# Designing a minibinder against Right origin-binding protein

The target was Right origin-binding protein from Salmonella enterica.

Target sequence: MINIFIWIDKHIEQKITVADIVKISGYSKRHLHNIFVQHSGKAVAEYIRLKKLQRASFFLKLTNLSVIEISERFNFDSPQTFSQVFKKYYAMTPMDYRKSTQWGKNIFFKDPSKKITSFMIL

Starting binder sequence: DPQQQFRIQQLKAFLLEEVGMDEEDAEDFGEEQQAIVRRAEADHRARRRAGGKKKKKKKKKKNN

Here is the predicted structure of the unmutated complex.
């Protein structure tokens, strides 16, 4: 059995569709929905989006890569889309987050691909 | 980079105190993030060098 969550983590800098997950797992979309809700509390597409935002938040803190570069790296349609989605989940723009000294309020969620479990998401 | 080191220490503290991760797991997570970031910075640096060459070649081909 393929660990779908490990596969997503390894490919997170690539564009990932639900169809890709169906193909690699052999599961139906309905079965994938149930798996993702059970393990992460999120639908498949939202899980992937939140994982990309989580990785982007680390890049904002740990690198000097531009918001444009980070947006492109995680396959957002535009820097504007990235900023809107990021603000929705982090309650501040990517640039404001980069400037902040806090790691709290990051989007962390249950991630079966890591040893780390049970992160809170608001 | 002193700023990066400071932020990594903040991350470790957050993982220990707010998430309740043990010290070994927090260290491993931090090392994994550093490796991912280091690779991404190297890839970006390579892209900029390649992009710079493309821009210079385009300028040379353009008759101004």
């Amino acid at each position: 059995m393929i660990n779908i969550f490990i596969w997503i983590d390894k490919h997170i800098e690539q564009k990932i569709t639900v169809a890709d997950i169906v193909k690699i797992s052999g599961y139906s979309k309905r079965h994938l929905h149930n798996i993702f809700v059970q393990h992460s509390g999120k639908a498949v597409a939202e899980y992937i989006r939140l994982k990309k935002l989580q990785r982007a938040s680390f890049f904002l803190k740990l690198t000097n890569l531009s918001v444009i570069e980070i947006s492109e790296r995680f396959n957002f349609d535009s820097p504007q889309t990235f900023s809107q989605v990021f603000k929705k989940y982090y309650a501040m723009t990517p640039m404001d987050y980069r400037k902040s000294t806090q790691w709290g309020k990051n989007i962390f969620f249950k991630d079966p691909s890591k040893k780390i479990t049970s992160f809170m998401i608001l | 980079d002193p700023q990066q080191q400071f932020r990594i220490q903040q991350l470790k503290a957050f993982l220990l105190e707010e998430v309740g991760m043990d010290e070994e797991d927090a260290e491993d997570f931090g090392e994994e993030q550093q490796a991912i970031v280091r690779r991404a910075e190297a890839d970006h640096r390579a892209r900029r060098r390649a992009g710079g060459k493309k821009k210079k070649k385009k300028k040379k081909k353009k008759n101004n």

All structures and binding outcomes here were predicted by computer rather than measured.

1. The first candidate made the change L11->M in the starting binder, which served as the template, the best design so far. L11, in helix 1, rested against target W103. The change was predicted to be neutral and was not kept. Methionine retained that contact and reached target F58, but binder R7 and Q10 each lost a hydrogen bond, so gains and losses may have cancelled.

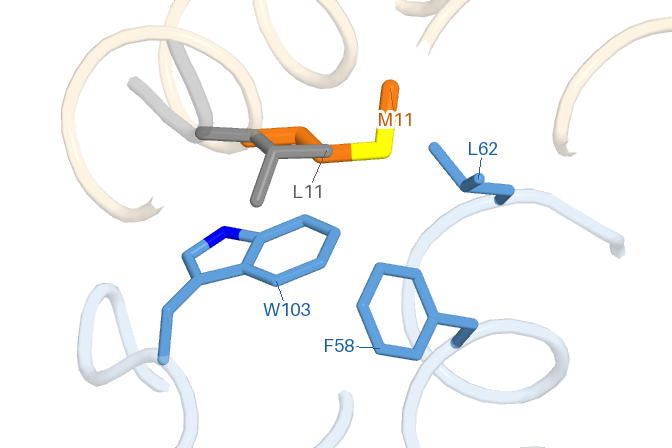
L11->M, with the old side chain in gray, the new one in orange, and target F58, L62 and W103 in blue. In every panel, a dashed line is a polar contact in that particular model; the text follows the consensus of the predictions, so the two can differ.

2. F14->Y added a hydroxyl to a helix 1 ring that lay against target W103, G104 and F108. By the model, this candidate was about as likely to bind, and the template stood. The binder shifted, and tyrosine touched W103 and F108 but not G104, suggesting that the aromatic neighbors were the more important partners.

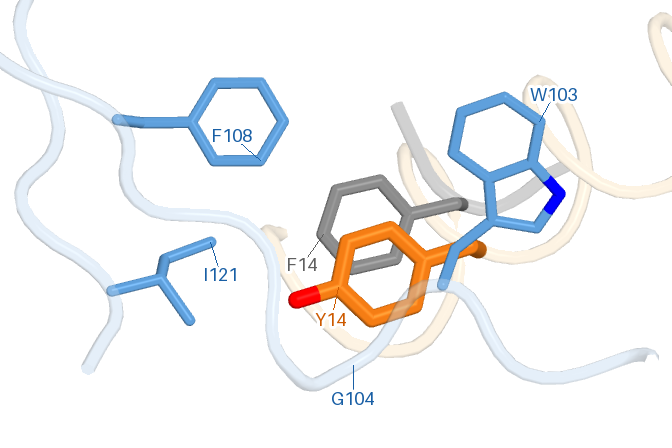
F14->Y beside target W103, G104 and F108.

3. L11->A/F29->W/E32->K altered helices 1 and 2. L11 touched target W103, F29 lay against target F58 and I116, and E32 sat near the similarly charged target D9. The combination was expected to reduce affinity and was discarded. The model could not place this binder reliably, so neither the new contacts nor the change responsible could be identified.

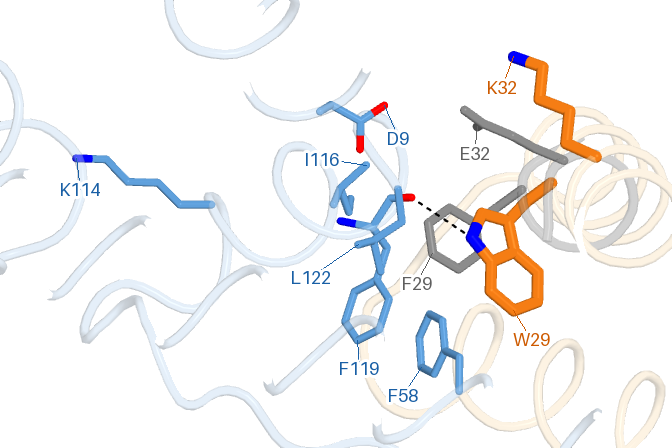
F29->W/E32->K with target D9, F58, K114 and I116.

4. Next came R7->F/F29->K/E41->M. In helix 1, R7 touched target K61 and hydrogen-bonded to the backbone of target R98, while its own backbone bonded to target W103. In helix 2, F29 met target F58 and I116, and E41 met target T63. The set was computed to be unfavorable and was dropped. No dependable bound structure emerged to explain why.

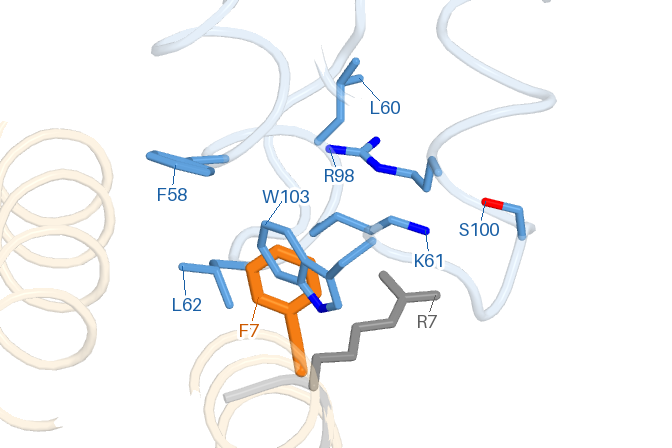
R7->F, laid onto the earlier design's pose, near target K61, R98 and W103.

5. R7->L/F14->I/E41->L put aliphatic side chains where R7 had contacted target K61, R98 and W103, F14 had met target W103, G104 and F108, and E41 had touched target T63. Affinity was expected to stay about the same, so the template remained. In a shifted pose, L7 lay against target K61, L62 and W103, I14 against W103 and F108, and L41 against target T63 and L65. Added nonpolar contact may have offset the loss of the ring and of arginine's bond to R98.

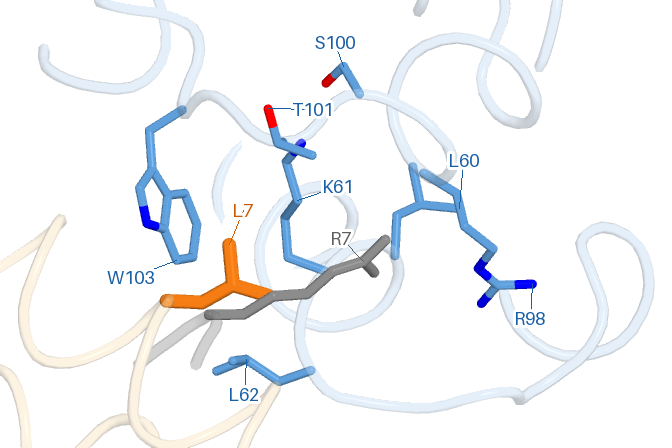
R7->L among target K61, L62, R98 and W103.

6. Q4->W/Q10->Y/V37->I enlarged three side chains. Q4 and Q10, in helix 1, hydrogen-bonded to the target backbone at L62 and T101, respectively, while V37, in helix 2, nestled against target F59, L62 and T63. The changes were predicted to be deleterious and were not adopted. The binder's placement became uncertain. Lost hydrogen bonds and crowding were both plausible causes, but could not be separated.

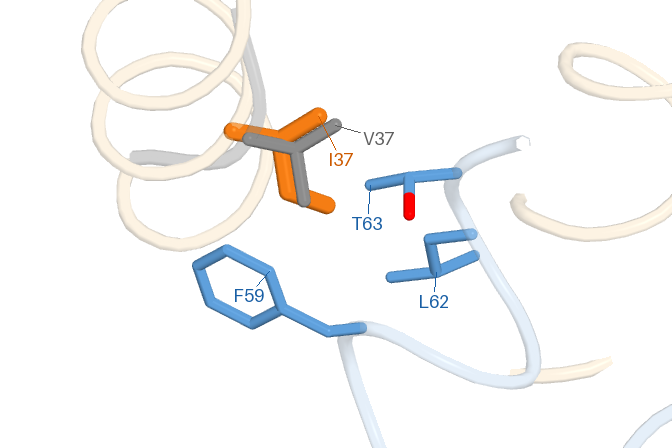
V37->I against target F59, L62 and T63.

7. F29->E/D43->E/R48->K lay entirely in helix 2. F29 contacted target F58 and I116, D43 only grazed target R73, and R48 had no consistent partner. This candidate was more likely to bind, by the model, and became the template. The binder shifted, with E29 forming a salt bridge to target K114 and E43 another to R73, although binder R7 and Q10 gave up their hydrogen bonds. Charge pairing probably helped, with glutamate reaching farther than aspartate at position 43, but no single change could be credited.

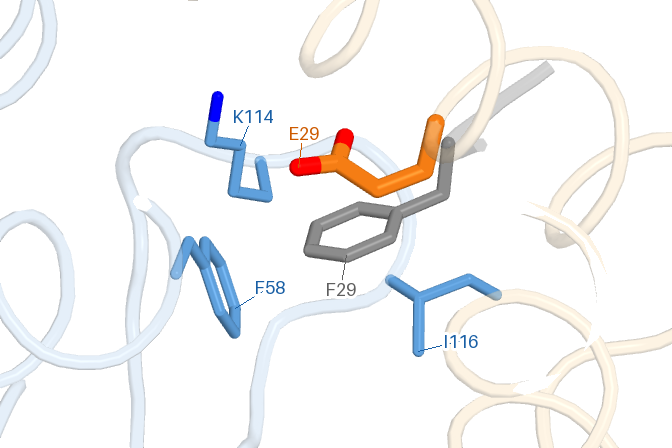
F29->E near target F58, K114 and I116.

8. Q33->D replaced a helix 2 glutamine that leaned on target F58. The change was computed to be strongly unfavorable and was rejected. The model found no convincing arrangement for the complex. Aspartate is shorter than glutamine and costly to strip of water, so it may have been a poor partner for the aromatic ring.

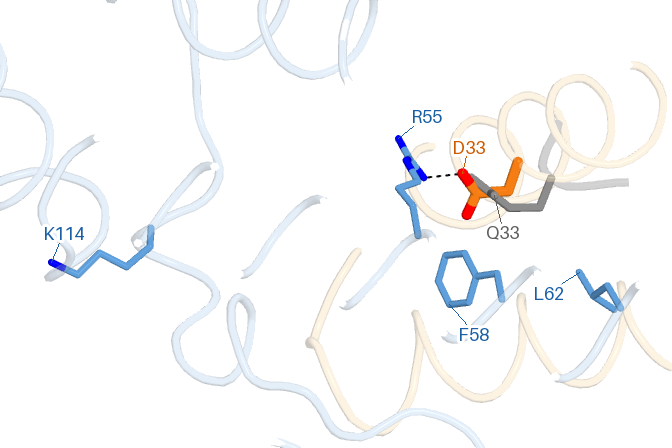
Q33->D with target R55, F58 and L62.

9. I36->Y introduced a ring in helix 2, where isoleucine touched target F59. The model rated this candidate less likely to bind, and I36 was retained. No reliable pose was obtained, leaving only the inference that tyrosine was too bulky or the wrong shape for the site.

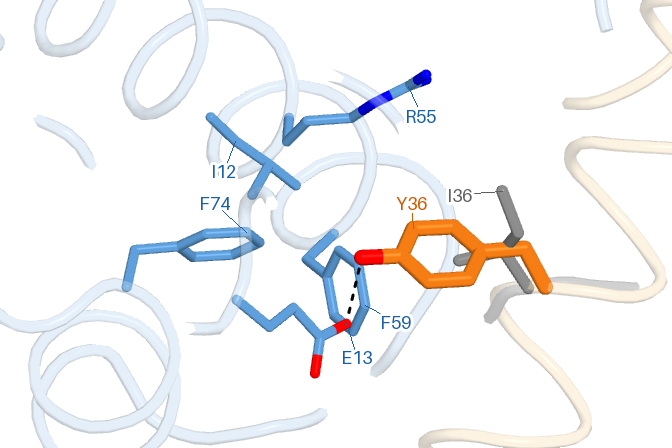
I36->Y near target E13, R55, F59 and F74.

10. V19->I lengthened a helix 1 side chain that contacted target F119. The change was predicted to be beneficial and was carried forward. Isoleucine lay against target K105 and F108 instead, and neighboring binder E18 gained a salt bridge with K105, while binder D25 lost one with target K115. The extra carbon may have seated this part of the helix more snugly.

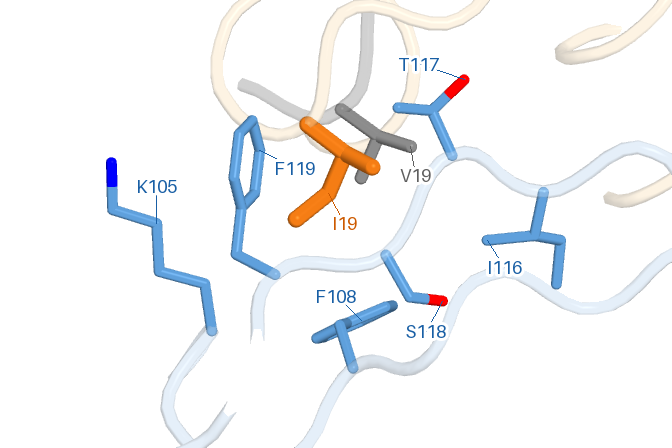
V19->I among target K105, F108 and F119.

11. F14->L/E18->I/Q33->L affected helices 1 and 2. F14 touched target W103, G104 and K105, E18 paired with that lysine, and Q33 rested on target F58. Together the changes were expected to reduce affinity greatly, and none was kept. L14 retained only W103 and I18 made no lasting contact, though L33 reached both F58 and target L62. A weaker hold around K105 was a likely cause, but the individual effects were not isolated.

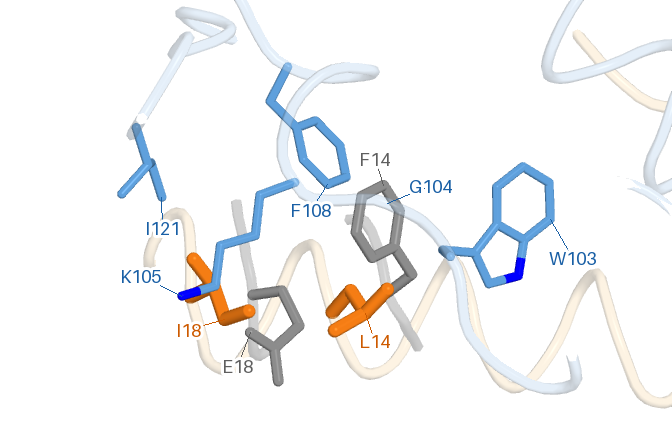
F14->L/E18->I beside target W103, G104, K105 and F108.

12. E32->R reversed the charge of the helix 2 glutamate near target D9. The change was expected to enhance affinity and entered the template. Arginine formed a salt bridge with D9, and binder M21 picked up contact with target T117. Turning repulsion into attraction apparently outweighed the nearby positive charges of target R55 and K114. Lysine at this position in candidate 3 had come with two other changes, so it had not been a clean test of charge reversal.

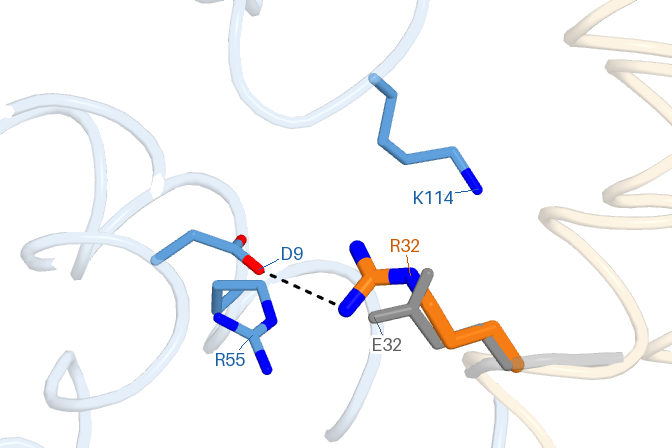
E32->R with target D9, R55 and K114.

13. K59->M removed a charge in helix 3, at a residue with no persistent target contact. The predicted effect was neutral, and the template was unchanged. Methionine likewise found no partner, which probably explained the indifference. Binder M21 lost its contact with target T117 and binder R47 its salt bridge with target E69, suggesting that neither was essential.

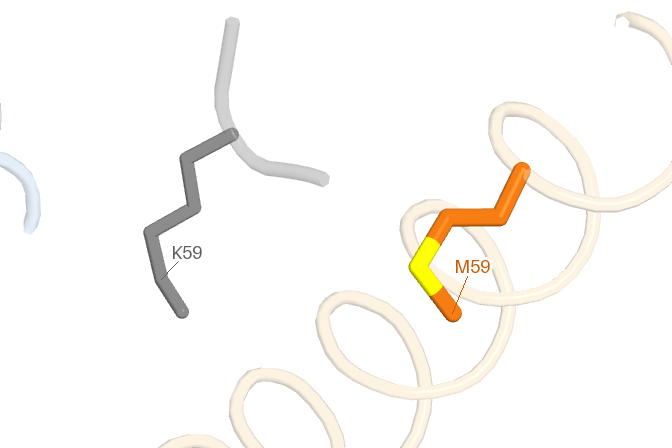
K59->M, with the old binder laid onto the new pose and no target residue near enough to draw.

14. H44->G removed a helix 2 side chain that lay across target L65 and E69. By the model, this candidate was far less likely to bind, so histidine stayed. Glycine did not engage the target, and binder R47 again lost its salt bridge. Since that bridge had seemed dispensable in candidate 13, the likelier causes were the missing ring and glycine's tendency to destabilize helices.

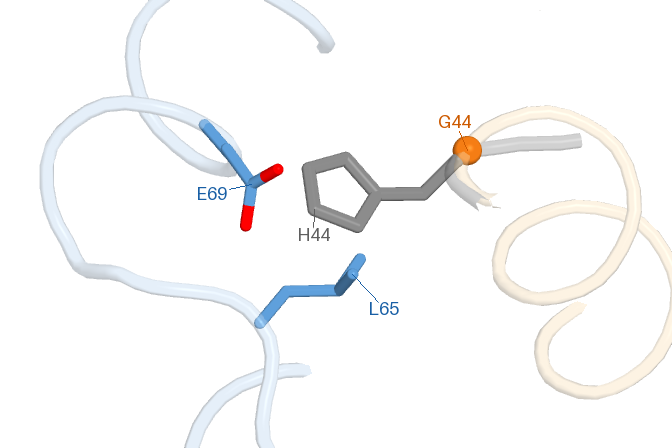
H44->G opposite target L65 and E69.

15. I36->K placed a positive charge at the helix 2 contact with target F59. The change was predicted to be highly deleterious and was set aside. Lysine only brushed target D9 and F59, and binder R32 lost its salt bridge with D9. The change probably sacrificed hydrophobic packing while disturbing the neighboring charge pair.

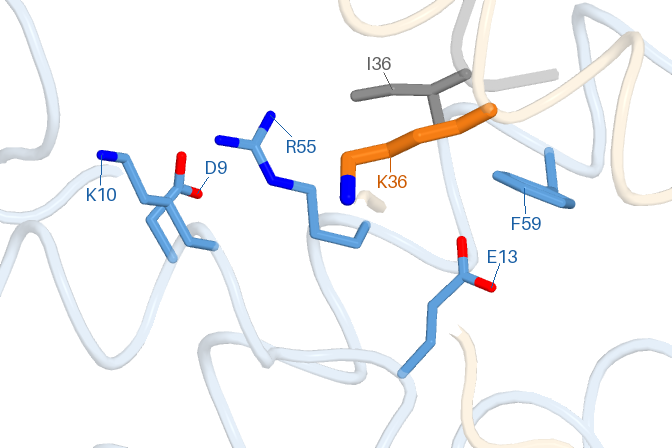
I36->K near target D9, E13, R55 and F59.

16. I36->D put a negative charge at the same contact with target F59. It was computed to be unfavorable, though less so than lysine, and the template held. Aspartate formed a salt bridge with target R55 but no longer lay against F59. The ion pair seemingly could not repay the lost packing. Taken with tyrosine and lysine, this pointed to a need for a nonpolar side chain of moderate size.

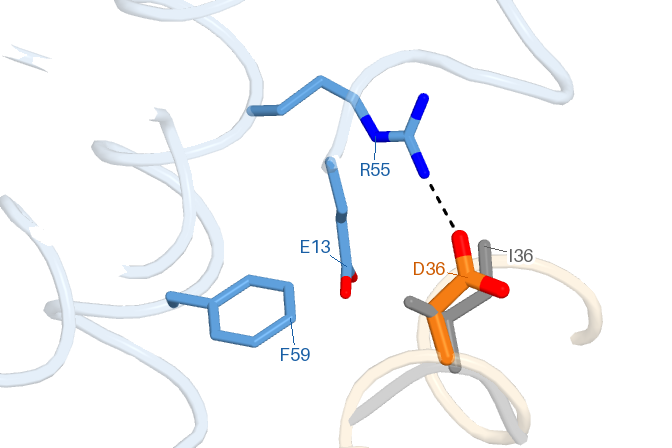
I36->D with target E13, R55 and F59.

17. V37->L changed the size and branching of the helix 2 residue set among target F59, L62 and T63. A large drop in affinity was expected, and valine was kept. The complex could not be modelled with confidence. The site may have had no room for an extra carbon, a reading also consistent with isoleucine in candidate 6.

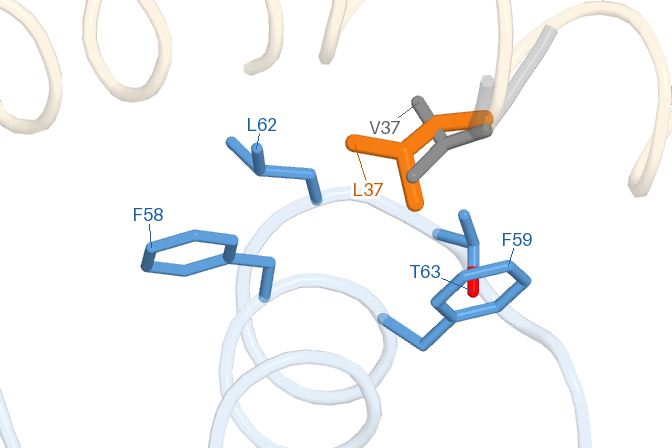
V37->L among target F58, F59, L62 and T63.

The best design overall was candidate 12, which carried V19->I/F29->E/E32->R/D43->E/R48->K. By the model, it was far more likely to bind than the starting binder, and its interface was predicted with confidence.

Final binder sequence: DPQQQFRIQQLKAFLLEEIGMDEEDAEDEGERQQAIVRRAEAEHRARKRAGGKKKKKKKKKKNN

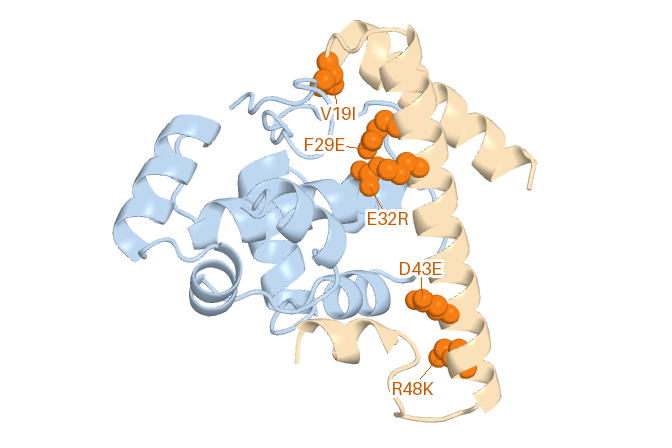
The whole final complex, with the target in pale blue, the binder in pale orange, and side chains that differ from the start as orange spheres.

Against this target, the predictions favored closely fitted packing bordered by complementary charges. On binder helix 2, they favored a medium-sized nonpolar I36 against target F59, a small V37 among target F59, L62 and T63, an uncharged Q33 on target F58, and the H44 ring over target L65 and E69. On helix 1, hydrophobic residues at 11, 14 and 19 covered the target surface around W103 and F108. Methionine was tolerated at 11 and tyrosine at 14, while isoleucine was preferred to valine at 19.

Among the charges, the clearest predicted preference was for binder R32 opposite target D9. Binder E18 and E43 paired with target K105 and R73, though neither was tested alone. Binder E29 also arrived as part of a group, and its salt bridge was absent from the final model. The predictions argued against charge or a bulky ring at binder position 36, a larger residue at 37, aspartate at 33 and glycine at 44. A new salt bridge was no guarantee of better predicted affinity when it displaced well-fitted packing.